# Mutating a minibinder against a RelE/ParE family toxin

The target was a type II toxin-antitoxin system RelE/ParE family toxin from an unclassified Zunongwangia.

Target sequence: MAFKILITTEAKVDIAEGVEWYEDKSAGLGEKFLQDLDLQLNYISRFPEHFQTRDTGFREIGLDKFPYVIVYVFKSNNVIILAVFNTYQDPTKKP

Starting binder: SLEELIKEAQKDNEAFEKLAAALAGIANPGGVSIYPLLVVIVALVLAAMKNNNLSKLKKKKKQ

Modelled complex:
Amino acid sequence: MAFKILITTEAKVDIAEGVEWYEDKSAGLGEKFLQDLDLQLNYISRFPEHFQTRDTGFREIGLDKFPYVIVYVFKSNNVIILAVFNTYQDPTKKP
Amino acid sequence: SLEELIKEAQKDNEAFEKLAAALAGIANPGGVSIYPLLVVIVALVLAAMKNNNLSKLKKKKKQ
Repeated sequence: MAFKILITTEAKVDIAEGVEWYEDKSAGLGEKFLQDLDLQLNYISRFPEHFQTRDTGFREIGLDKFPYVIVYVFKSNNVIILAVFNTYQDPTKKP
Repeated sequence: SLEELIKEAQKDNEAFEKLAAALAGIANPGGVSIYPLLVVIVALVLAAMKNNNLSKLKKKKKQ
């Protein structure tokens, strides 16, 4: 049984900016970034509690081929995507 | 609060989900993939960002 994915406005902007950045580097790379995101989102939609909460109280799943993490919480049977954070950024800028 | 974030996300996602469901019905009949939602998000957010930047550039050129 897969749980519903809800994506915050901040996370929507994160995703769009990531796609634009990679597509500017090479045509088609933005699509591969989205494919990796889709794979990880499908995983946590089925197994939202596989990854333990961190010090922030939030959970994280990393992308397979890109240096990004999806920051999320599982609450009221929803998977809420809070951010899609580039792991090379300052970690103090995460939620 | 987290409860407020959930309510806001549910409200914000409604339009995106309607468009994604329409796309999934055309491109992937019977599919349950999140991918159409991601495509809609990227298309609409990038369009909004580009329109805002274009508006700023037009103001500078006309001054």

All structures and binding outcomes here were predicted by computer, not measured.

## 1. Position 42

With phenylalanine in place of the binder's Val42, predicted binding fell sharply relative to the starting design. Valine, on the second helix, had rested against target Val19 and Leu34, whereas the variant could not be placed reliably. The ring was probably too large for that space.

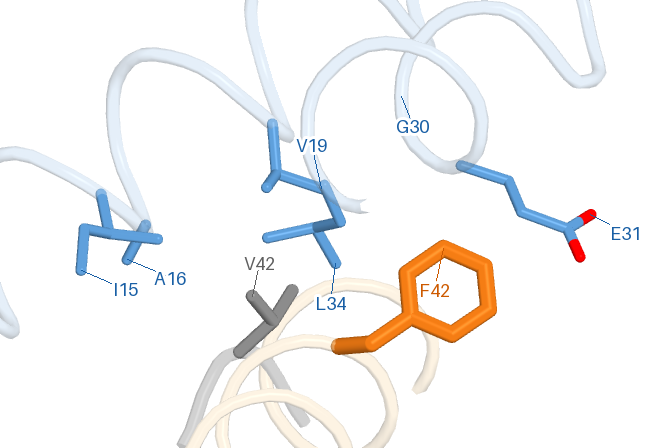
Phenylalanine (orange) in place of Val42 (gray), with target residues including Val19 and Leu34 in blue. Dashes in these pictures mark polar contacts in a single prediction; the text follows the consensus of the predictions, so the two can differ.

## 2. Position 6

Given glutamate in place of Ile6, the binder was predicted to bind about as strongly as before. On the first helix, isoleucine had leaned on target Lys75 and Ile80. Glutamate kept the Ile80 contact, formed a salt bridge with Lys75 and hydrogen-bonded to target Asn78. These polar bonds may only have repaid the cost of shedding water, and the starting design remained the current lead.

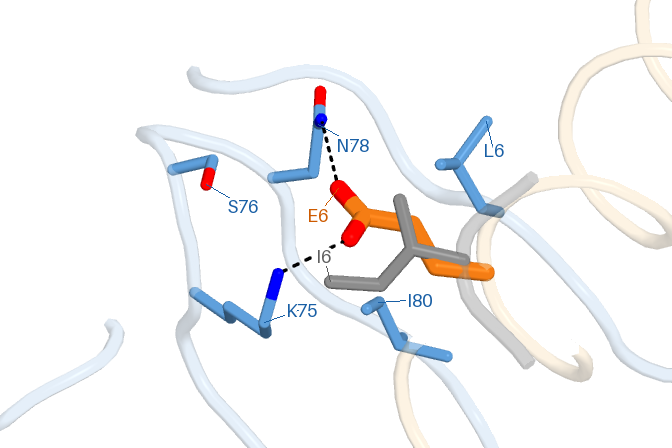
Glutamate in place of Ile6, beside target Lys75, Asn78 and Ile80.

## 3. Positions 9, 34 and 49

For the variant with histidine in place of Ala9, tyrosine in place of Ile34 and histidine in place of Met49, modelled association was disfavored. His9 added contact with target Thr9 and Tyr34 hydrogen-bonded to target Ser45, but His49 only grazed target Glu17, where methionine had packed. Hydrogen bonds from binder Asp12 to target Thr9 and binder Tyr35 to target Asp38 disappeared. The losses may have outweighed the gains, though no single mutation could be blamed.

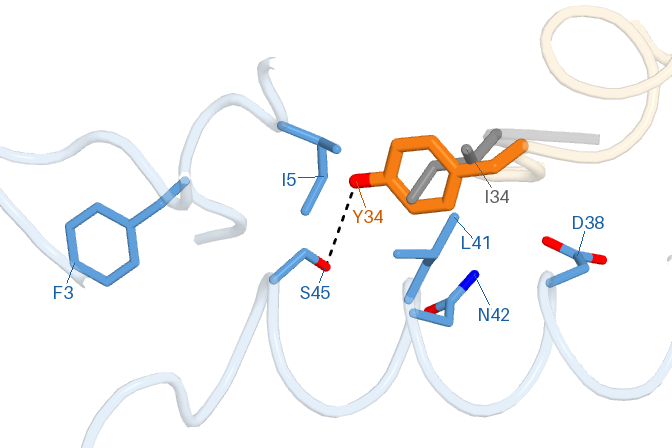
Tyrosine in place of Ile34, among target Ile5, Leu41, Asn42 and Ser45.

## 4. Positions 10 and 34

The predicted effect of serine in place of Gln10 and tryptophan in place of Ile34 was weaker binding. Gln10 had lain against target Leu6, and Ile34 against target Ile5, Leu41 and Asn42. The variant's placement was uncertain. An aromatic at position 34 had again accompanied a setback, hinting at limited room, but it was never tested alone.

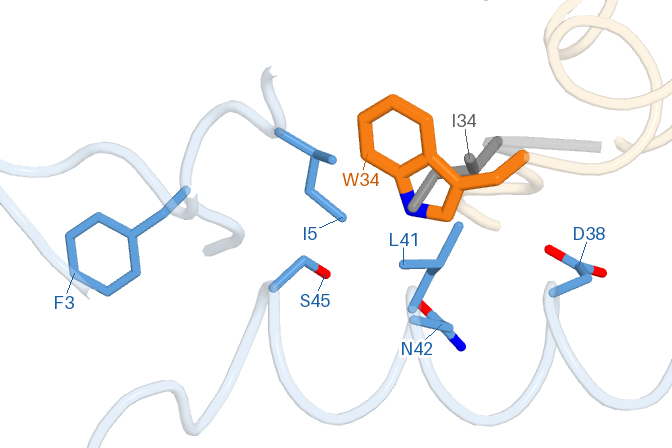
Tryptophan in place of Ile34, near target Ile5, Leu41 and Asn42.

## 5. Positions 31 and 45

With aspartate in place of Gly31 and isoleucine in place of Val45, the binder was predicted to bind more strongly. Loop position 31 made no lasting contact either way. Ile45 kept valine's packing against target Val13 and Ala16 and also reached target Lys12, while binder Leu5 met target Thr8. The extra carbon at position 45 plausibly filled the interface better, although its effect was not isolated. Both mutations were carried forward.

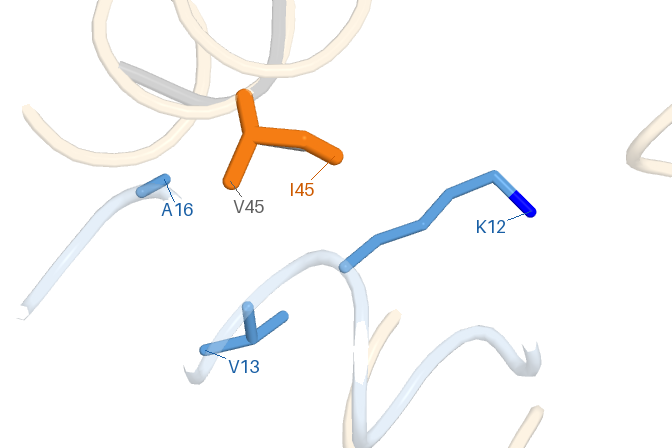
Isoleucine in place of Val45, with target Lys12, Val13 and Ala16.

## 6. Positions 10, 23 and 46

For the variant carrying glutamate in place of Gln10, alanine in place of Leu23 and lysine in place of Leu46, computed association was on par with the current lead. Glu10 still touched target Leu6, and position 23 stayed out of contact. Lys46 gave up leucine's packing against target Ala16 and Glu20, suggesting that this contact was dispensable. The mutations were not kept.

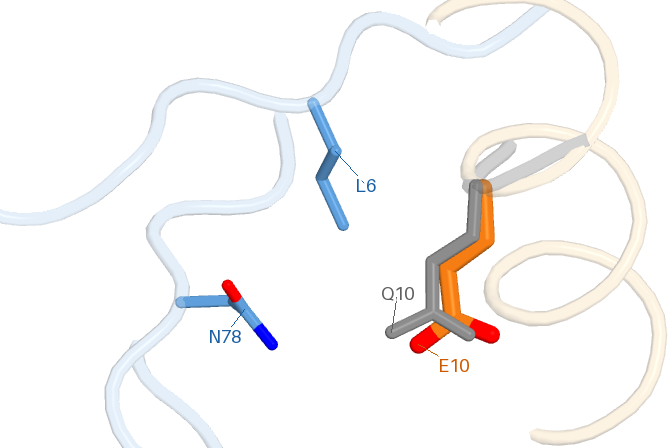
Glutamate in place of Gln10, near target Leu6 and Asn78.

## 7. Positions 5 and 38

Phenylalanine in place of Leu5, together with alanine in place of Leu38, greatly reduced predicted binding. Leu5 had touched only target Thr8, but Leu38 had nestled among target Leu34, Leu37, Asp38 and Leu41. No dependable complex emerged. Hollowing out that largely hydrophobic patch seemed the likelier cause, though Phe5 may have contributed.

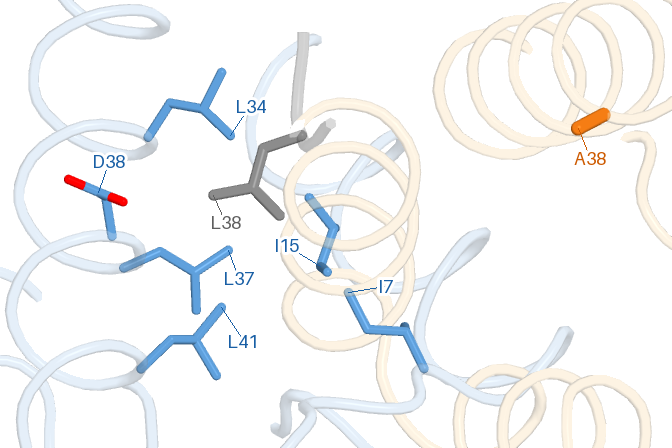
Alanine in place of Leu38, overlaid on the earlier design's pose, with target Leu34, Leu37 and Leu41.

## 8. Positions 3 and 58

With aspartate in place of Glu3 and leucine in place of Lys58, the binder was expected to hold the target about as well as before. Asp3 gained a salt bridge to target Lys75, while Leu58 lost lysine's contact with target Val13. The changes may have cancelled or simply mattered little, and the current lead stood.

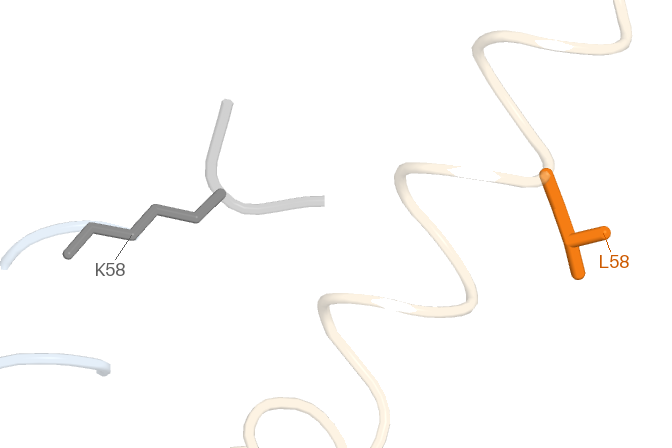
Leucine in place of Lys58, with the old binder overlaid on the new pose and no target residue near enough to draw.

## 9. Position 35

For the binder with arginine in place of Tyr35, predicted association was strongly disfavored. Tyrosine had spread across target Leu34, Gln35 and Asp38. Arginine retained only the packing and backbone hydrogen bond with Asp38, and binder Asn13 lost its bond to the backbone of target Ile5. A positive charge beside the aspartate was apparently no substitute for the ring's broad surface.

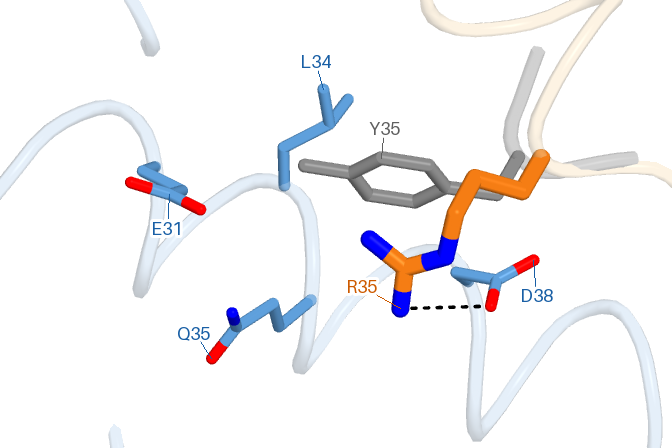
Arginine in place of Tyr35, beside target Leu34, Gln35 and Asp38.

## 10. Position 38

The computed effect of tyrosine in place of Leu38 was a large loss of binding. Leucine had fitted against target Leu34, Leu37, Asp38 and Leu41, but the variant found no convincing orientation. This leucine-lined site probably could not accommodate a rigid ring with a polar tip.

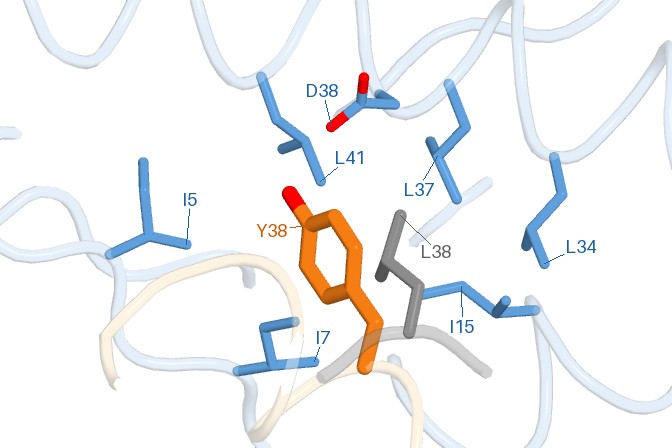
Tyrosine in place of Leu38, overlaid on the earlier design's pose, with target Leu34, Leu37, Asp38 and Leu41.

## 11. Position 12

With serine in place of Asp12, the binder was predicted to bind more tightly. Aspartate had hydrogen-bonded to target Thr9, whereas serine bonded to target Lys12. Binder Glu8 took over Thr9, with bonds that included its backbone, and binder Ala9 met target Leu6, although binder Leu5 left target Thr8. The small neutral side chain seemed to permit a better polar network, and this variant became the current lead.

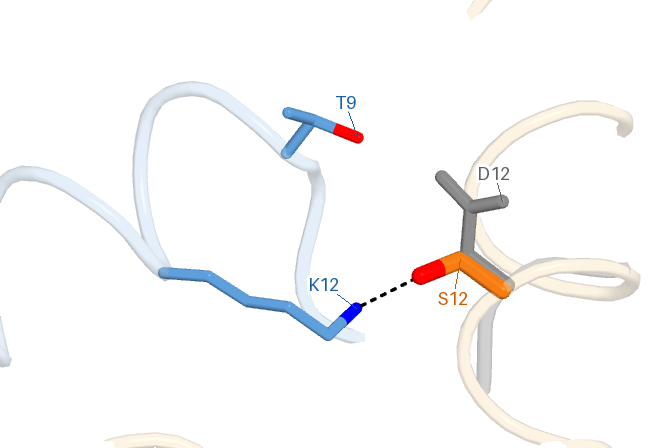
Serine in place of Asp12, with target Thr9 and Lys12.

## 12. Positions 42, 61 and 62

For the variant with threonine in place of Val42, alanine in place of Lys61 and arginine in place of Lys62, modelled association roughly matched the current lead. Thr42 kept target Val19 but lost target Leu34. Position 61 shifted from target Glu10 to Thr9, and position 62 remained free. Threonine's valine-like shape may explain why it was tolerated where phenylalanine was not. None of these mutations was retained.

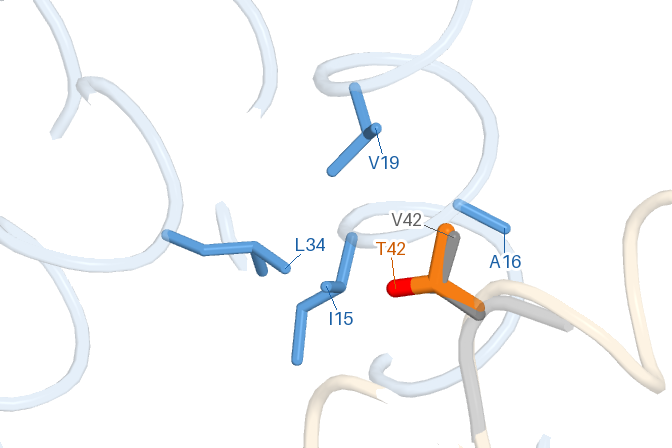
Threonine in place of Val42, near target Val19 and Leu34.

## 13. Position 39

Proline in place of Val39 brought a steep drop in predicted binding. Valine had merely brushed target Leu34, yet the variant had no well-defined binding mode. Proline lacks the amide hydrogen needed within a helix, so it probably distorted the segment presenting binder Tyr35, Leu38 and Val42.

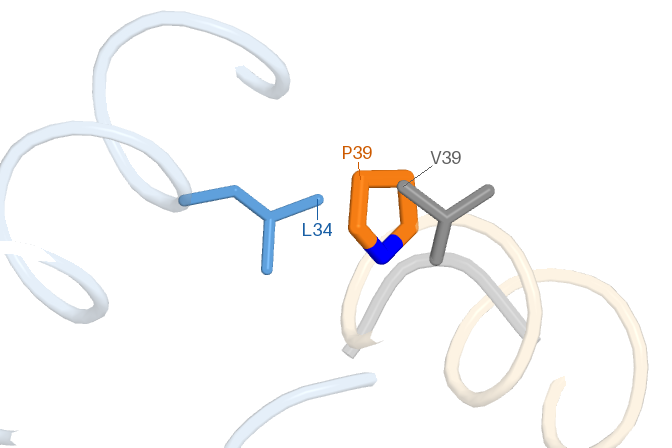
Proline in place of Val39, beside target Leu34.

## 14. Position 17

With glycine in place of its Glu17, the binder was predicted to bind more weakly. The salt bridge to target Lys4 vanished and nothing replaced it. That charge pair likely mattered, although glycine could also have loosened the first helix.

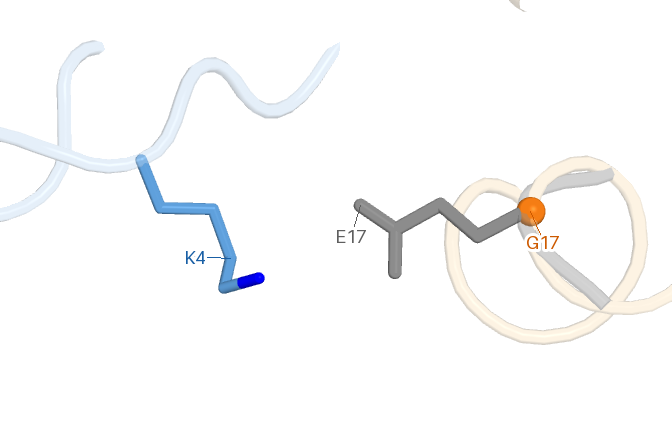
Glycine in place of binder Glu17, with target Lys4.

## 15. Positions 49 and 58

For the binder carrying lysine in place of Met49 and leucine in place of Lys58, computed association was about level with the current lead. Methionine had only skimmed target Ala16, Glu17 and Glu20, whereas Lys49 formed salt bridges with both glutamates. Leu58, however, surrendered a salt bridge to target Glu17 and packing against it and target Val13. The trade looked even, and the variant was not adopted.

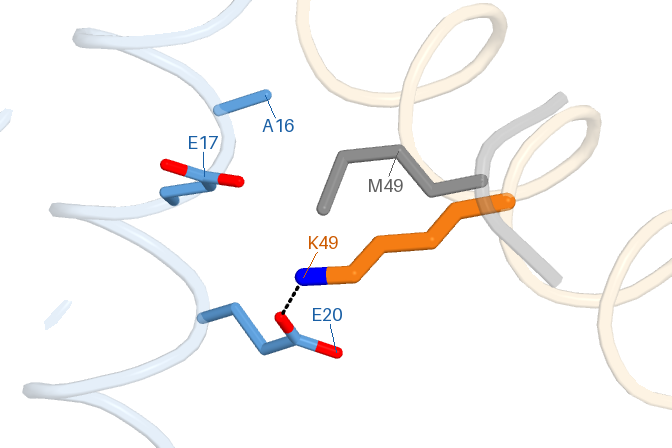
Lysine in place of Met49, near target Ala16, Glu17 and Glu20.

## 16. Positions 6, 24 and 49

The predicted effect of glutamate in place of Ile6, leucine in place of Ala24 and lysine in place of Met49 was improved binding. Glu6 again paired with target Lys75 and Asn78 while keeping Ile80, and binder Leu2 also met Lys75. Position 24 stayed off the interface. Lys49 bridged target Glu17 and Glu20, this time with binder Lys58 still present. The added charge pairs may have acted together, but no mutation could be credited alone. All three were carried forward.

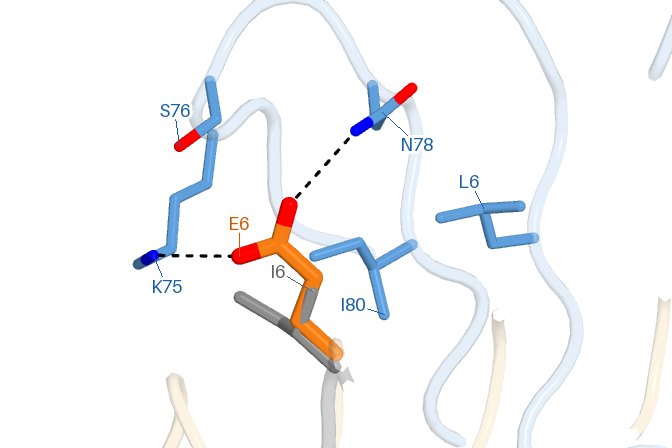
Glutamate in place of Ile6, with target Lys75, Asn78 and Ile80.

## 17. Position 30

With lysine in place of Gly30, the binder was expected to bind about as strongly as before. Neither residue engaged the target steadily from this loop, and the current lead was unchanged.

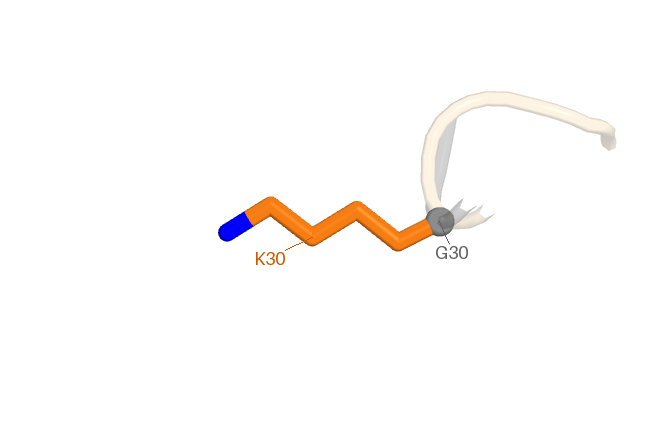
Lysine in place of Gly30, with no target residue close enough to show.

## The resulting design

The best design overall was variant 16, with a confidently modelled interface and far better predicted binding than the start. It carried Glu6, Ser12, Leu24, Asp31, Ile45 and Lys49.

Final sequence: SLEELEKEAQKSNEAFEKLAAALLGIANPGDVSIYPLLVVIVALILAAKKNNNLSKLKKKKKQ

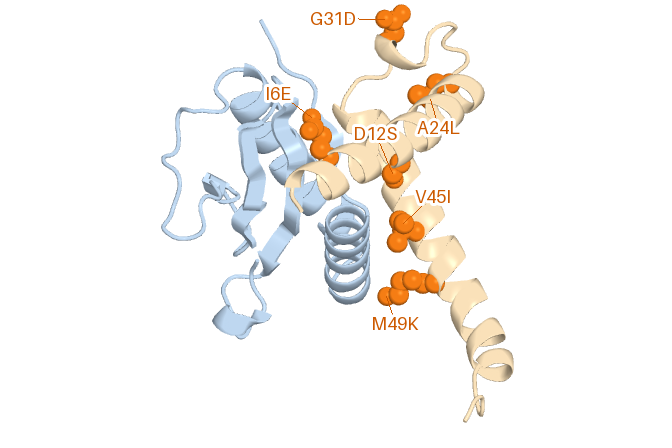
The final complex, with the target pale blue, the binder pale orange and side chains that differ from the start as orange spheres.

## What this target wants from a binder

The predictions favored a closely fitted hydrophobic face on the binder's second helix: leucine at 38 among the target's leucines, tyrosine at 35, and a compact branched residue at 42. Isoleucine was also favored at 34 and 45, though that evidence came from combined mutations.

Around this core, they favored complementary polar side chains: serine at 12 for target Lys12, glutamate at 17 for target Lys4 and, less certainly, glutamate at 6 for target Lys75 together with lysine at 49 for target Glu17 and Glu20.

They argued against aromatic rings at 38, 42 and perhaps 34, arginine at 35, and probably alanine at 38. Helix-weakening residues, namely proline at 39 and glycine at 17, were likewise disfavored.